# Side-chain swaps in a minibinder against a DUF721 domain-containing protein

The starting design was a helical minibinder of 91 residues, modelled with its third and fourth helices lying against a helical stretch of a DUF721 domain-containing protein from the Patescibacteria group. All structures and binding outcomes here were computed, and none was measured.

Target sequence: MSLEPIRRFLPRAIQTAGIAEQVTAARVLFEAKQSLVRLWGEEKAAYVEMVSFAEGTLKIASRAGAALQELKMQTVRFQNDVNRVLGGKVVKKILLVNK

Starting binder: SVFIKEDKEKLKDLVEELQDAVKKKDKKRALKVIKEMKKTVIEDENEDADDIDKKIKKEMIEILDFLFKMVAAGGEGVDFAISLFVKLLNQ

In silico complex, binder last:
């Protein structure tokens, strides 16, 4: 008779919750890019990258400081459009990073 | 298990077909495959599914809905979203 040690596997509930969090992050990054395309058009939106989403914070990066400064001036409009599409206040904070 | 064996095997085959369509930039075929995957997930009748299995099925449907939007828009991140679906399929 053999026992299968349960300690070898993360509980399915924990693994599923982790994957669901990754699904949420992927969805937020996609919708944020589409929202920026609506605001700026494709050419200008391509200057920035939607980097990560965790704990309500959307991290956005660009090598173009002018693009980040313009986004900073329009943060409220952008965040409201993203959250409108997501159906609630999902994005709570935007972090802009120069790369 | 989340799915009956027949449907799990069908989903594995559909994942391979989707990956091929994405690699070849065949948007129309990719969208058709995503629809067939969603139909397969929704119509699966696994009476042995527990609460975790049912939650996994819901997450897989959510991924497929947003995969459809990503493929239709021609956006980045399709491969990552497929990998999340595969991770859930192997649960």
């Amino acid at each position: 008779m053999s026992l299968e040690p349960i300690r070898r596997f993360l509980p399915r509930a924990i693994q599923t919750a982790g994957i669901a969090e990754q699904v949420t992050a992927a969805r937020v990054l996609f919708e944020a890019k589409q929202s920026l395309v609506r605001l700026w058009g494709e050419e200008k939106a391509a200057y920035v990258e939607m980097v990560s989403f965790a704990e309500g914070t959307l991290k956005i990066a660009s090598r173009a400081g002018a693009a980040l400064q313009e986004l900073k001036m329009q943060t409220v409009r952008f965040q409201n459009d993203v959250n409108r599409v997501l159906g609630g206040k999902v994005v709570k904070k935007i972090l802009l990073v120069n790369k | 298990s989340v799915f009956i064996k027949e449907d799990k095997e069908k989903l594995k085959d559909l994942v391979e077909e989707l990956q091929d369509a994405v690699k070849k930039k065949d948007k129309k075929r990719a969208l058709k495959v995503i629809k067939e995957m969603k139909k397969t997930v929704i119509e699966d009748e696994n009476e042995d599914a527990d609460d975790i299995d049912k939650k996994i099925k819901k997450e897989m449907i959510e991924i497929l809905d947003f995969l459809f939007k990503m493929v239709a828009a021609g956006g980045e991140g399709v491969d990552f979203a497929i990998s999340l679906f595969v991770k859930l399929l192997n649960q």

At one end of the interface, the binder's Asp50 and Asp53 formed salt bridges with the target's Arg12. In the middle, mostly nonpolar binder side chains covered the target's Thr16, Ile19, Ala20, Gln22, Val23 and Ala26. At the other end, the binder's Lys69, Met70 and Ala73 surrounded the target's Phe30, while Glu62 and Lys69 paired with the target's Arg27 and Glu31, respectively.

Each candidate was built on the best design so far, called the reference, and compared with it. All swaps were in the binder.

## Glu59 to Ile

The first candidate had isoleucine in place of Glu59, a helix 3 residue resting on the target's Ala20. It was predicted to bind better and became the reference.

Ile59 kept that contact, while the binder's Lys87 reached the target's Ile19 and Gln91 gained a hydrogen bond to the target's Thr16. Alanine offers a carboxylate no partner, so a hydrocarbon side chain probably made a more suitable cover.

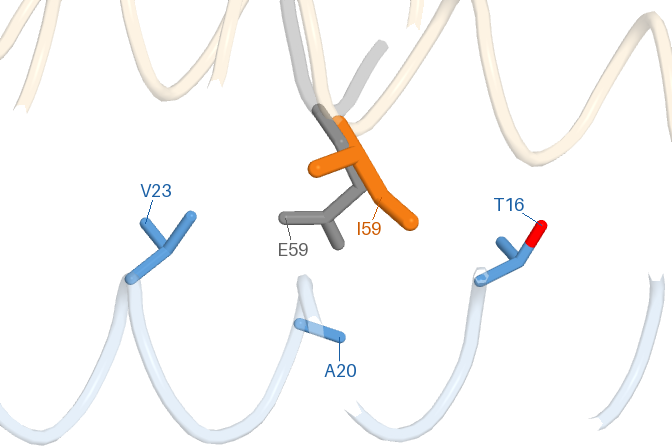
Isoleucine (orange) in place of Glu59 (gray), with the target's Thr16, Ala20 and Val23 in blue. Only one of the repeated predictions is pictured each time, with dashes for its possible hydrogen bonds; the text follows the consensus of the predictions, so the two can differ.

## Phe80 to Glu

Glutamate went in place of Phe80, which lay against the target's Gln22 from helix 4. Predicted affinity was essentially unchanged, and the reference stayed.

Glu80 found no lasting partner, and the binder's Leu84 and Lys87 lost touch with the target's Ile19. The ring apparently contributed little.

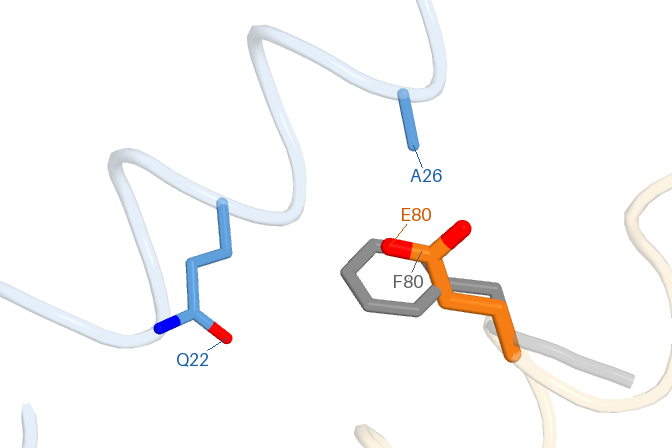
Glutamate in place of Phe80, near the target's Gln22 and Ala26.

## Ile52 to Val

This candidate carried valine in place of Ile52, whose helix 3 side chain touched the target's Phe9, Arg12 and Ala13. It came out level in the prediction and was not kept.

Valine, one carbon smaller, held on to the target's Arg12 and Ala13, suggesting that the reach to Phe9 was dispensable.

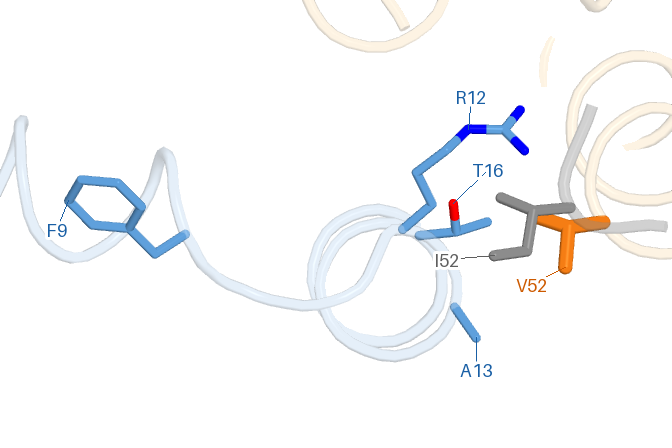
Valine in place of Ile52, with the target's Phe9, Arg12, Ala13 and Thr16.

## Lys69 to Ile

Isoleucine was tried in place of Lys69, the helix 3 residue salt-bridged to the target's Glu31. The candidate underperformed in silico and was dropped.

Ile69 leaned on the target's Phe30 but could not pair with Glu31, and the binder's Gln91 lost its hydrogen bond to the target's Thr16. Nonpolar contact seemingly could not make up for the missing charge pair.

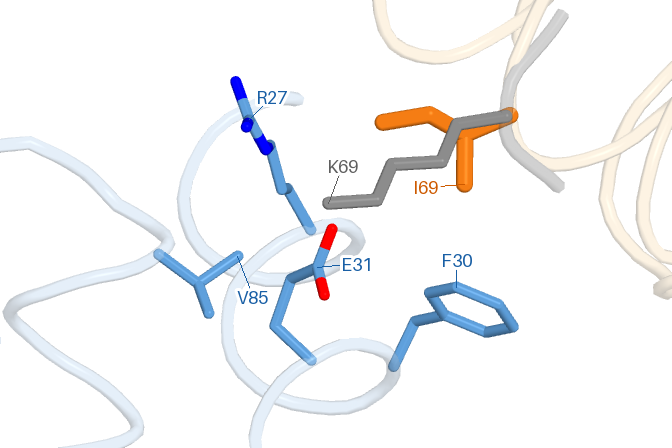
Isoleucine in place of Lys69, near the target's Arg27, Phe30 and Glu31.

## Asp50 to Asn, Lys55 to Arg, Gln91 to Leu

Three swaps came together: asparagine in place of Asp50, arginine in place of Lys55 and leucine in place of Gln91. Asp50, in a loop, had paired with the target's Arg12, and Lys55 on helix 3 had no regular partner. The terminal Gln91 had hydrogen-bonded to the target's Gln15 and Thr16. Predicted affinity was higher, and all three were carried forward.

Asn50 only grazed the target's Arg12, while Arg55 settled on its Thr16. Leu91 lay against the target's Gln15 and made a backbone hydrogen bond to Arg12. Elsewhere, the binder's Phe66 shifted from the target's Phe30 to Val23, and Lys87 left the target's Ile19. The new contacts may have outweighed the lost ones, but no single swap could be credited.

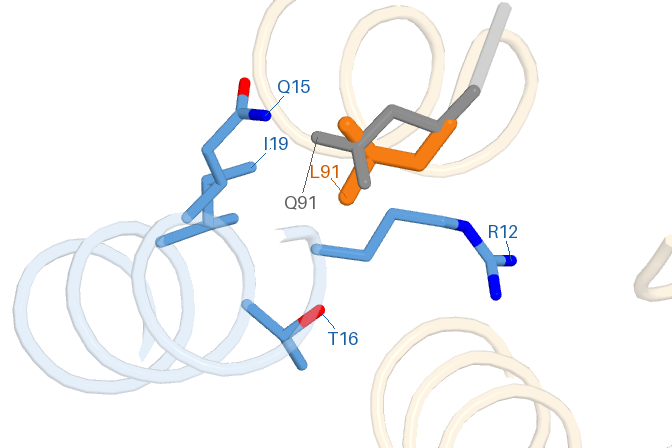
Leucine in place of Gln91, with the target's Arg12, Gln15, Thr16 and Ile19.

## Phe66 to Arg, Lys69 to Glu, Leu91 to Glu

This candidate put arginine in place of Phe66, glutamate in place of Lys69 and glutamate in place of Leu91. Phe66, on helix 3, had covered the target's Val23, Ala26 and Arg27. Lys69 had engaged the target's Phe30 and Glu31, and Leu91 its Arg12 and Gln15. The predicted effect was strongly negative, so the reference stood.

No reliable binding arrangement emerged. Like charges may have repelled, with Arg66 near the target's Arg27 and Glu69 near its Glu31, though the swaps were not separated.

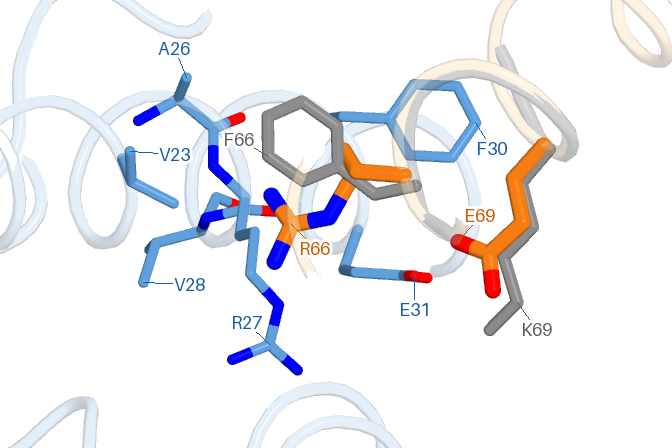
Arginine in place of Phe66 and glutamate in place of Lys69, overlaid on the reference pose near the target's Arg27, Phe30 and Glu31.

## Phe80 to Ser

Serine stood in place of Phe80, which now touched the target's Gln22 and Ala26. The candidate performed about the same in silico and was set aside.

Ser80 made no persistent contact, while the binder's Glu62 picked up the target's Val23 and a salt bridge to its Arg27. As with glutamate, losing the ring seemed to cost little.

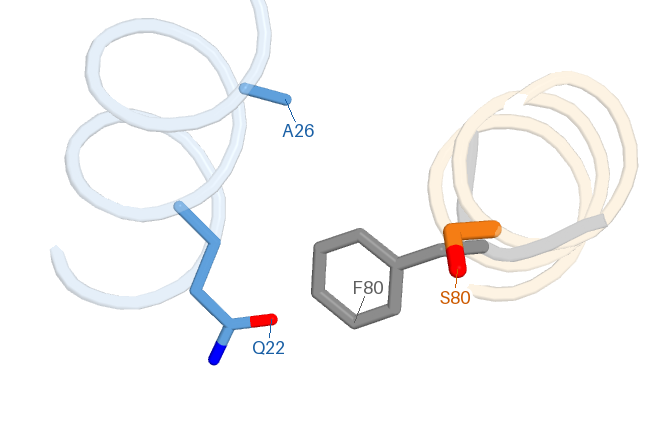
Serine in place of Phe80, beside the target's Gln22 and Ala26.

## Lys69 to Gly

Here glycine went in place of Lys69, which lay on the target's Phe30 and paired with its Glu31. The candidate was predicted to bind much worse and was discarded.

The complex could not be modelled with confidence. Glycine offers neither charge nor a side chain for packing, and it tends to loosen helices, which might explain a larger penalty than isoleucine's.

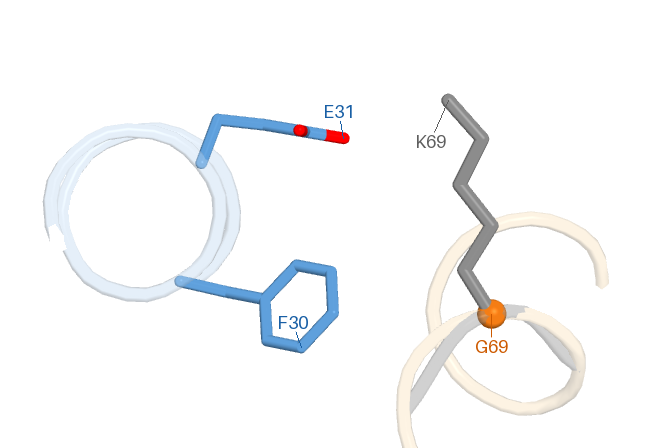
Glycine in place of Lys69, superimposed on the reference pose by the target's Phe30 and Glu31.

## Phe80 to Leu

Leucine was placed in the spot of Phe80, the ring against the target's Gln22 and Ala26. The predicted effect was neutral, and the reference stayed.

Leu80 just brushed the target's Ala26. With charged, small polar and aliphatic replacements all tolerated, this position looked peripheral.

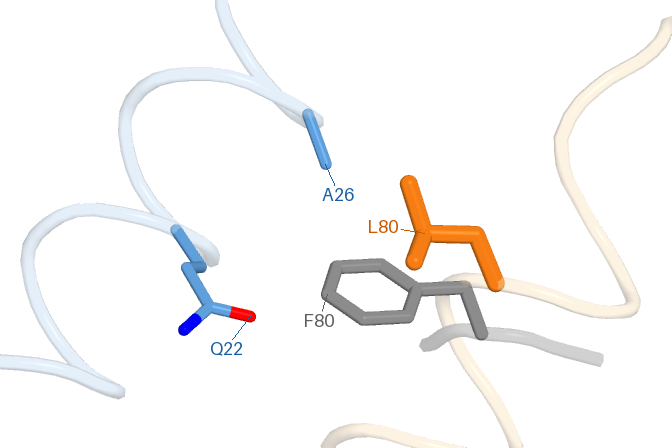
Leucine in place of Phe80, near the target's Gln22 and Ala26.

## Phe66 to Tyr, Phe80 to Leu, Leu84 to Met

The swaps were tyrosine in place of Phe66, leucine in place of Phe80 and methionine in place of Leu84. On the target, Phe66 had touched Val23, Ala26 and Arg27, and Phe80 had touched Gln22 and Ala26. Leu84, on helix 4, had covered the target's Ile19, Gln22 and Val23. The candidate came out behind in the prediction and was dropped.

Tyr66 lay on the target's Arg27 and Phe30, Leu80 had no stable contact, and Met84 kept only the target's Gln22 and Val23. The binder's Glu62 gained the target's Val23 and Arg27. Since Leu80 alone had been neutral, suspicion fell on the other two swaps, perhaps through poorer coverage of the nonpolar middle.

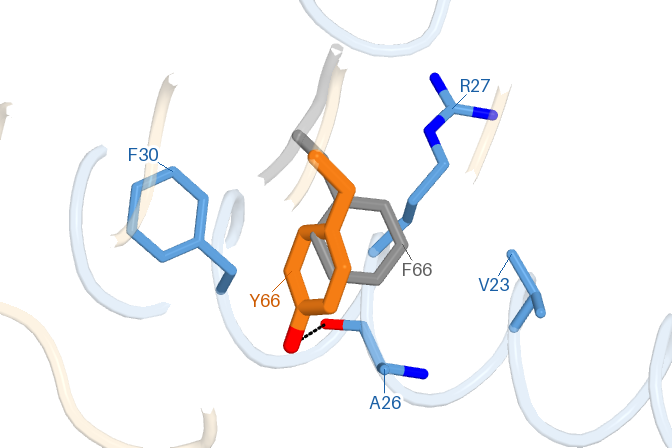
Tyrosine in place of Phe66, with the target's Val23, Ala26, Arg27 and Phe30.

## Ile63 to Tyr, Lys69 to His, Leu84 to Trp

This candidate combined tyrosine in place of Ile63, histidine in place of Lys69 and tryptophan in place of Leu84. From helix 3, Ile63 had met the target's Val23, and Lys69 its Phe30 and Glu31. Leu84 had covered the target's Ile19, Gln22 and Val23. Predicted affinity was far lower, and nothing was kept.

Tyr63 still touched the target's Val23, but Trp84 and the binder's Phe66 lost it, amid shifts in neighboring contacts. His69 made a hydrogen bond to the target's Glu31 instead of a salt bridge. Crowding by two large rings and the weaker charge of histidine were both plausible causes.

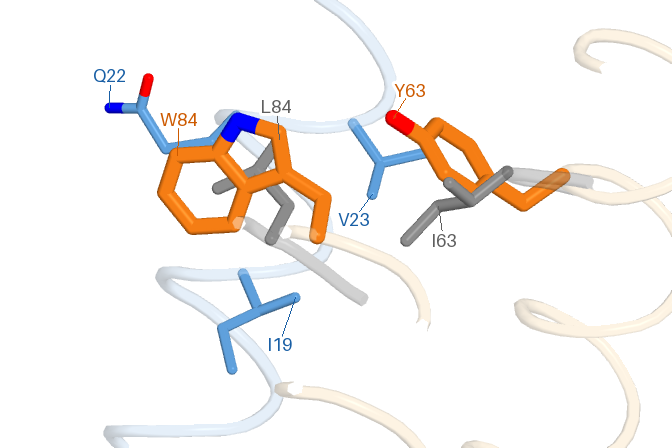
Tryptophan in place of Leu84 and tyrosine in place of Ile63, near the target's Ile19, Gln22 and Val23.

## Leu91 to Ile

Isoleucine went in place of Leu91, which touched the target's Gln15 and made a backbone hydrogen bond to its Arg12. The candidate was predicted to bind about equally well, so leucine stayed.

Ile91 rested on both residues without the hydrogen bond, and the binder's Phe66 traded the target's Val23 for Phe30. The chain end seemed to accept either shape.

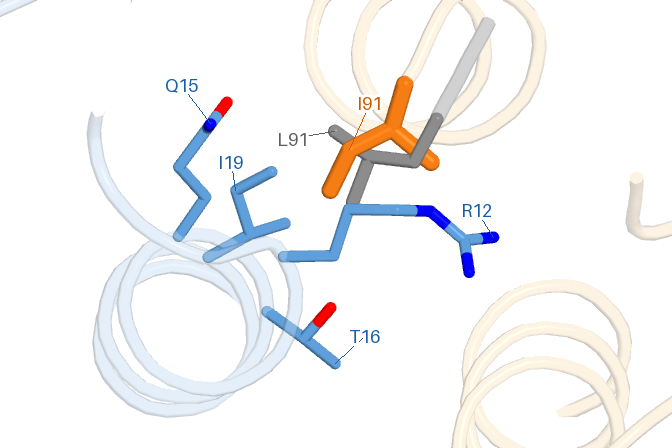
Isoleucine in place of Leu91, with the target's Arg12, Gln15, Thr16 and Ile19.

## Val22 to Ile, Arg55 to Lys, Gly74 to Asn

The binder received isoleucine in place of Val22 on helix 1, lysine in place of Arg55 and asparagine in place of the loop residue Gly74. Only Arg55 had a regular partner, the target's Thr16. Predicted affinity hardly moved, and the reference stood.

Lys55 also lay on the target's Thr16, while the other two still made no steady contact. Either long basic side chain apparently served at position 55.

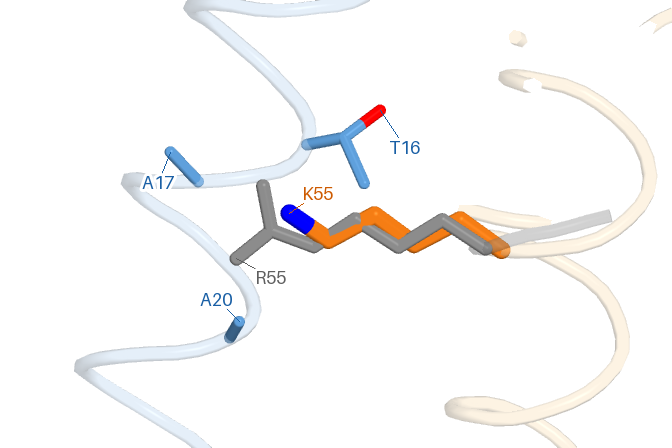
Lysine in place of Arg55, near the target's Thr16, Ala17 and Ala20.

## Phe66 to Leu

This candidate had leucine in place of Phe66, the ring over the target's Val23, Ala26 and Arg27. It outperformed the reference in silico and replaced it.

Leu66 kept the target's Ala26 and Arg27 and exchanged Val23 for Phe30. Tyrosine had also reached Phe30, so that contact alone was an unlikely explanation. The smaller, helix-friendly leucine may simply have fitted the space more comfortably.

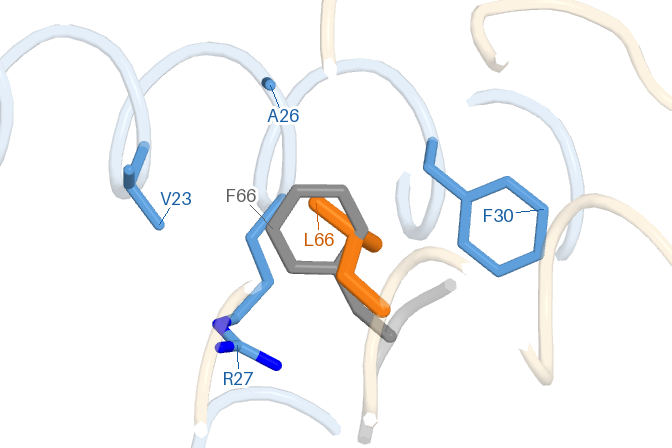
Leucine in place of Phe66, with the target's Val23, Ala26, Arg27 and Phe30.

## Ile59 to Val, Leu66 to Val, Lys69 to Leu

Helix 3 took valine in place of Ile59, valine in place of Leu66 and leucine in place of Lys69. Ile59 had covered the target's Ala20, Leu66 its Ala26, Arg27 and Phe30, and Lys69 its Phe30 and Glu31. The candidate fell far behind in the prediction and was discarded.

No dependable pose was found. Removing the lysine's charge fitted the earlier losses at that position, though the shorter valines could also have left gaps.

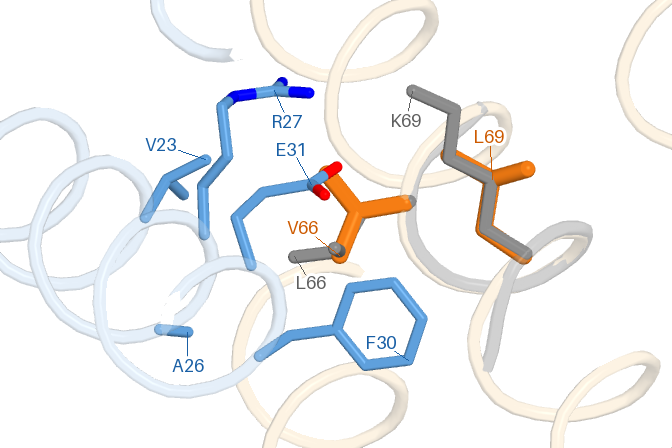
Valine in place of Leu66 and leucine in place of Lys69, overlaid on the reference pose near the target's Ala26, Arg27, Phe30 and Glu31.

## Glu62 to Asp

Aspartate was tried in place of Glu62, a helix 3 residue that by now only skimmed the target's Arg27. The predicted effect was negligible, and glutamate stayed.

The shorter Asp62 had no consistent partner, but there had probably been little to lose.

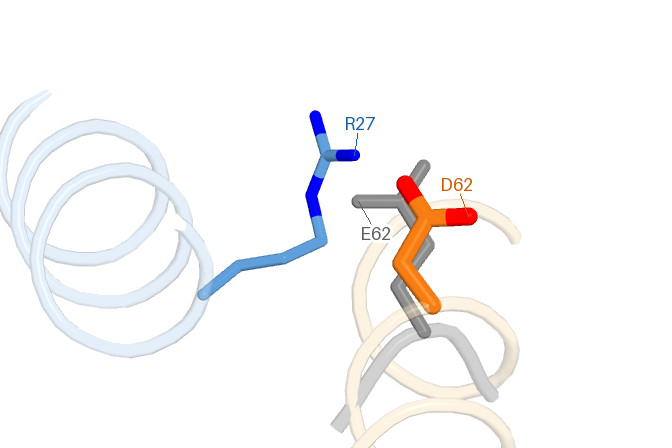
Aspartate in place of Glu62, near the target's Arg27.

## Glu76 to Asp

Aspartate went in place of Glu76, a loop residue without steady target contact. The candidate matched the reference in silico and was not adopted.

Asp76 likewise stayed clear of the target, so keeping the charge on a shorter side chain presumably altered little.

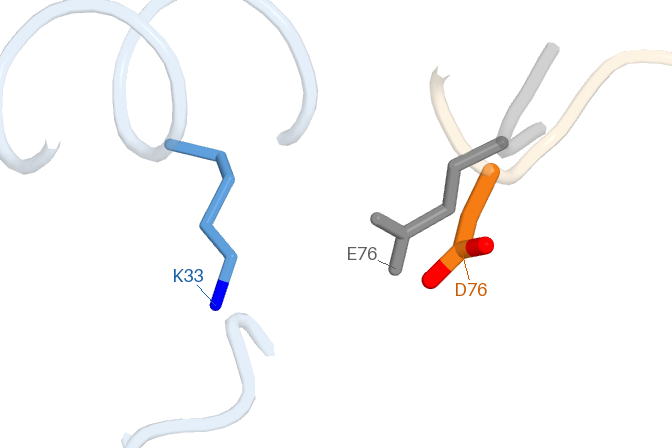
Aspartate in place of Glu76, with the target's Lys33.

## Met70 to Trp

This candidate carried tryptophan in place of Met70, which rested on the target's Phe30 from helix 3. It was predicted to bind far worse and was dropped.

Trp70 touched both Ala26 and Phe30 of the target, so the contacts did not explain the loss. The rigid ring may have been too bulky for a space that suited flexible methionine.

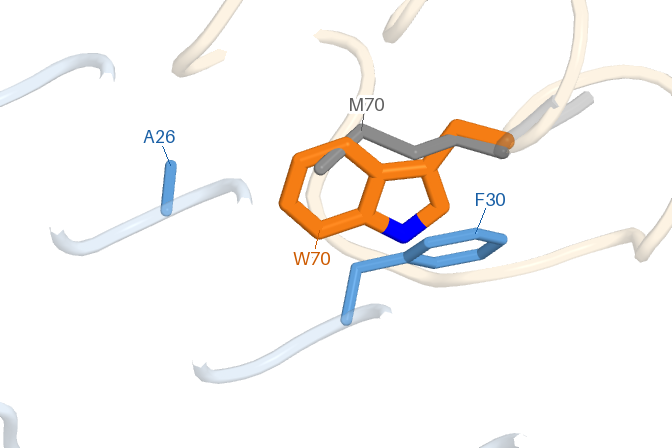
Tryptophan in place of Met70, beside the target's Ala26 and Phe30.

## The final design

The best design overall was the candidate that introduced Leu66, which also carried Asn50, Arg55, Ile59 and Leu91. It was predicted to bind far better than the start, with a confidently modelled interface.

Final binder: SVFIKEDKEKLKDLVEELQDAVKKKDKKRALKVIKEMKKTVIEDENEDANDIDKRIKKIMIEILDLLFKMVAAGGEGVDFAISLFVKLLNL

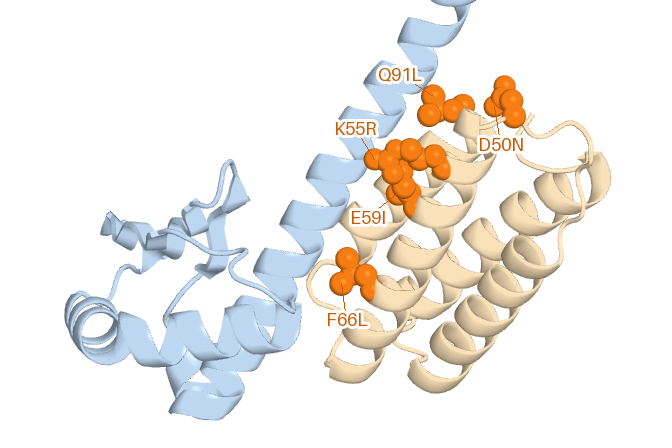
The final complex, with the target in pale blue, the binder in pale orange and side chains that differ from the start as orange spheres.

## What this target wants from a binder

The predictions favored medium-sized nonpolar side chains along the target's helical face: Ile59 on its Ala20, Leu66 across its Ala26, Arg27 and Phe30, and Met70 on its Phe30. The binder's Ile63 and Leu84 covered the target's Val23, though they were only changed in combinations.

The predictions also favored lysine at binder position 69, where it could both lie on the target's Phe30 and pair with Glu31. Every candidate lacking it had lower predicted affinity. At the opposite end, the binder's Asp53 paired with the target's Arg12, while Ile56 and Leu88 covered the target's Thr16 and Ile19, but none of those three binder residues was tested. Binder position 80 accepted varied chemistry, and positions 52, 55, 62 and 91 tolerated conservative swaps.

The predictions argued against removing Lys69 or putting tryptophan at position 70. Less certainly, since the evidence came from combined swaps, they disfavored large rings at binder positions 63 and 84 and like charges facing the target's Arg27 and Glu31.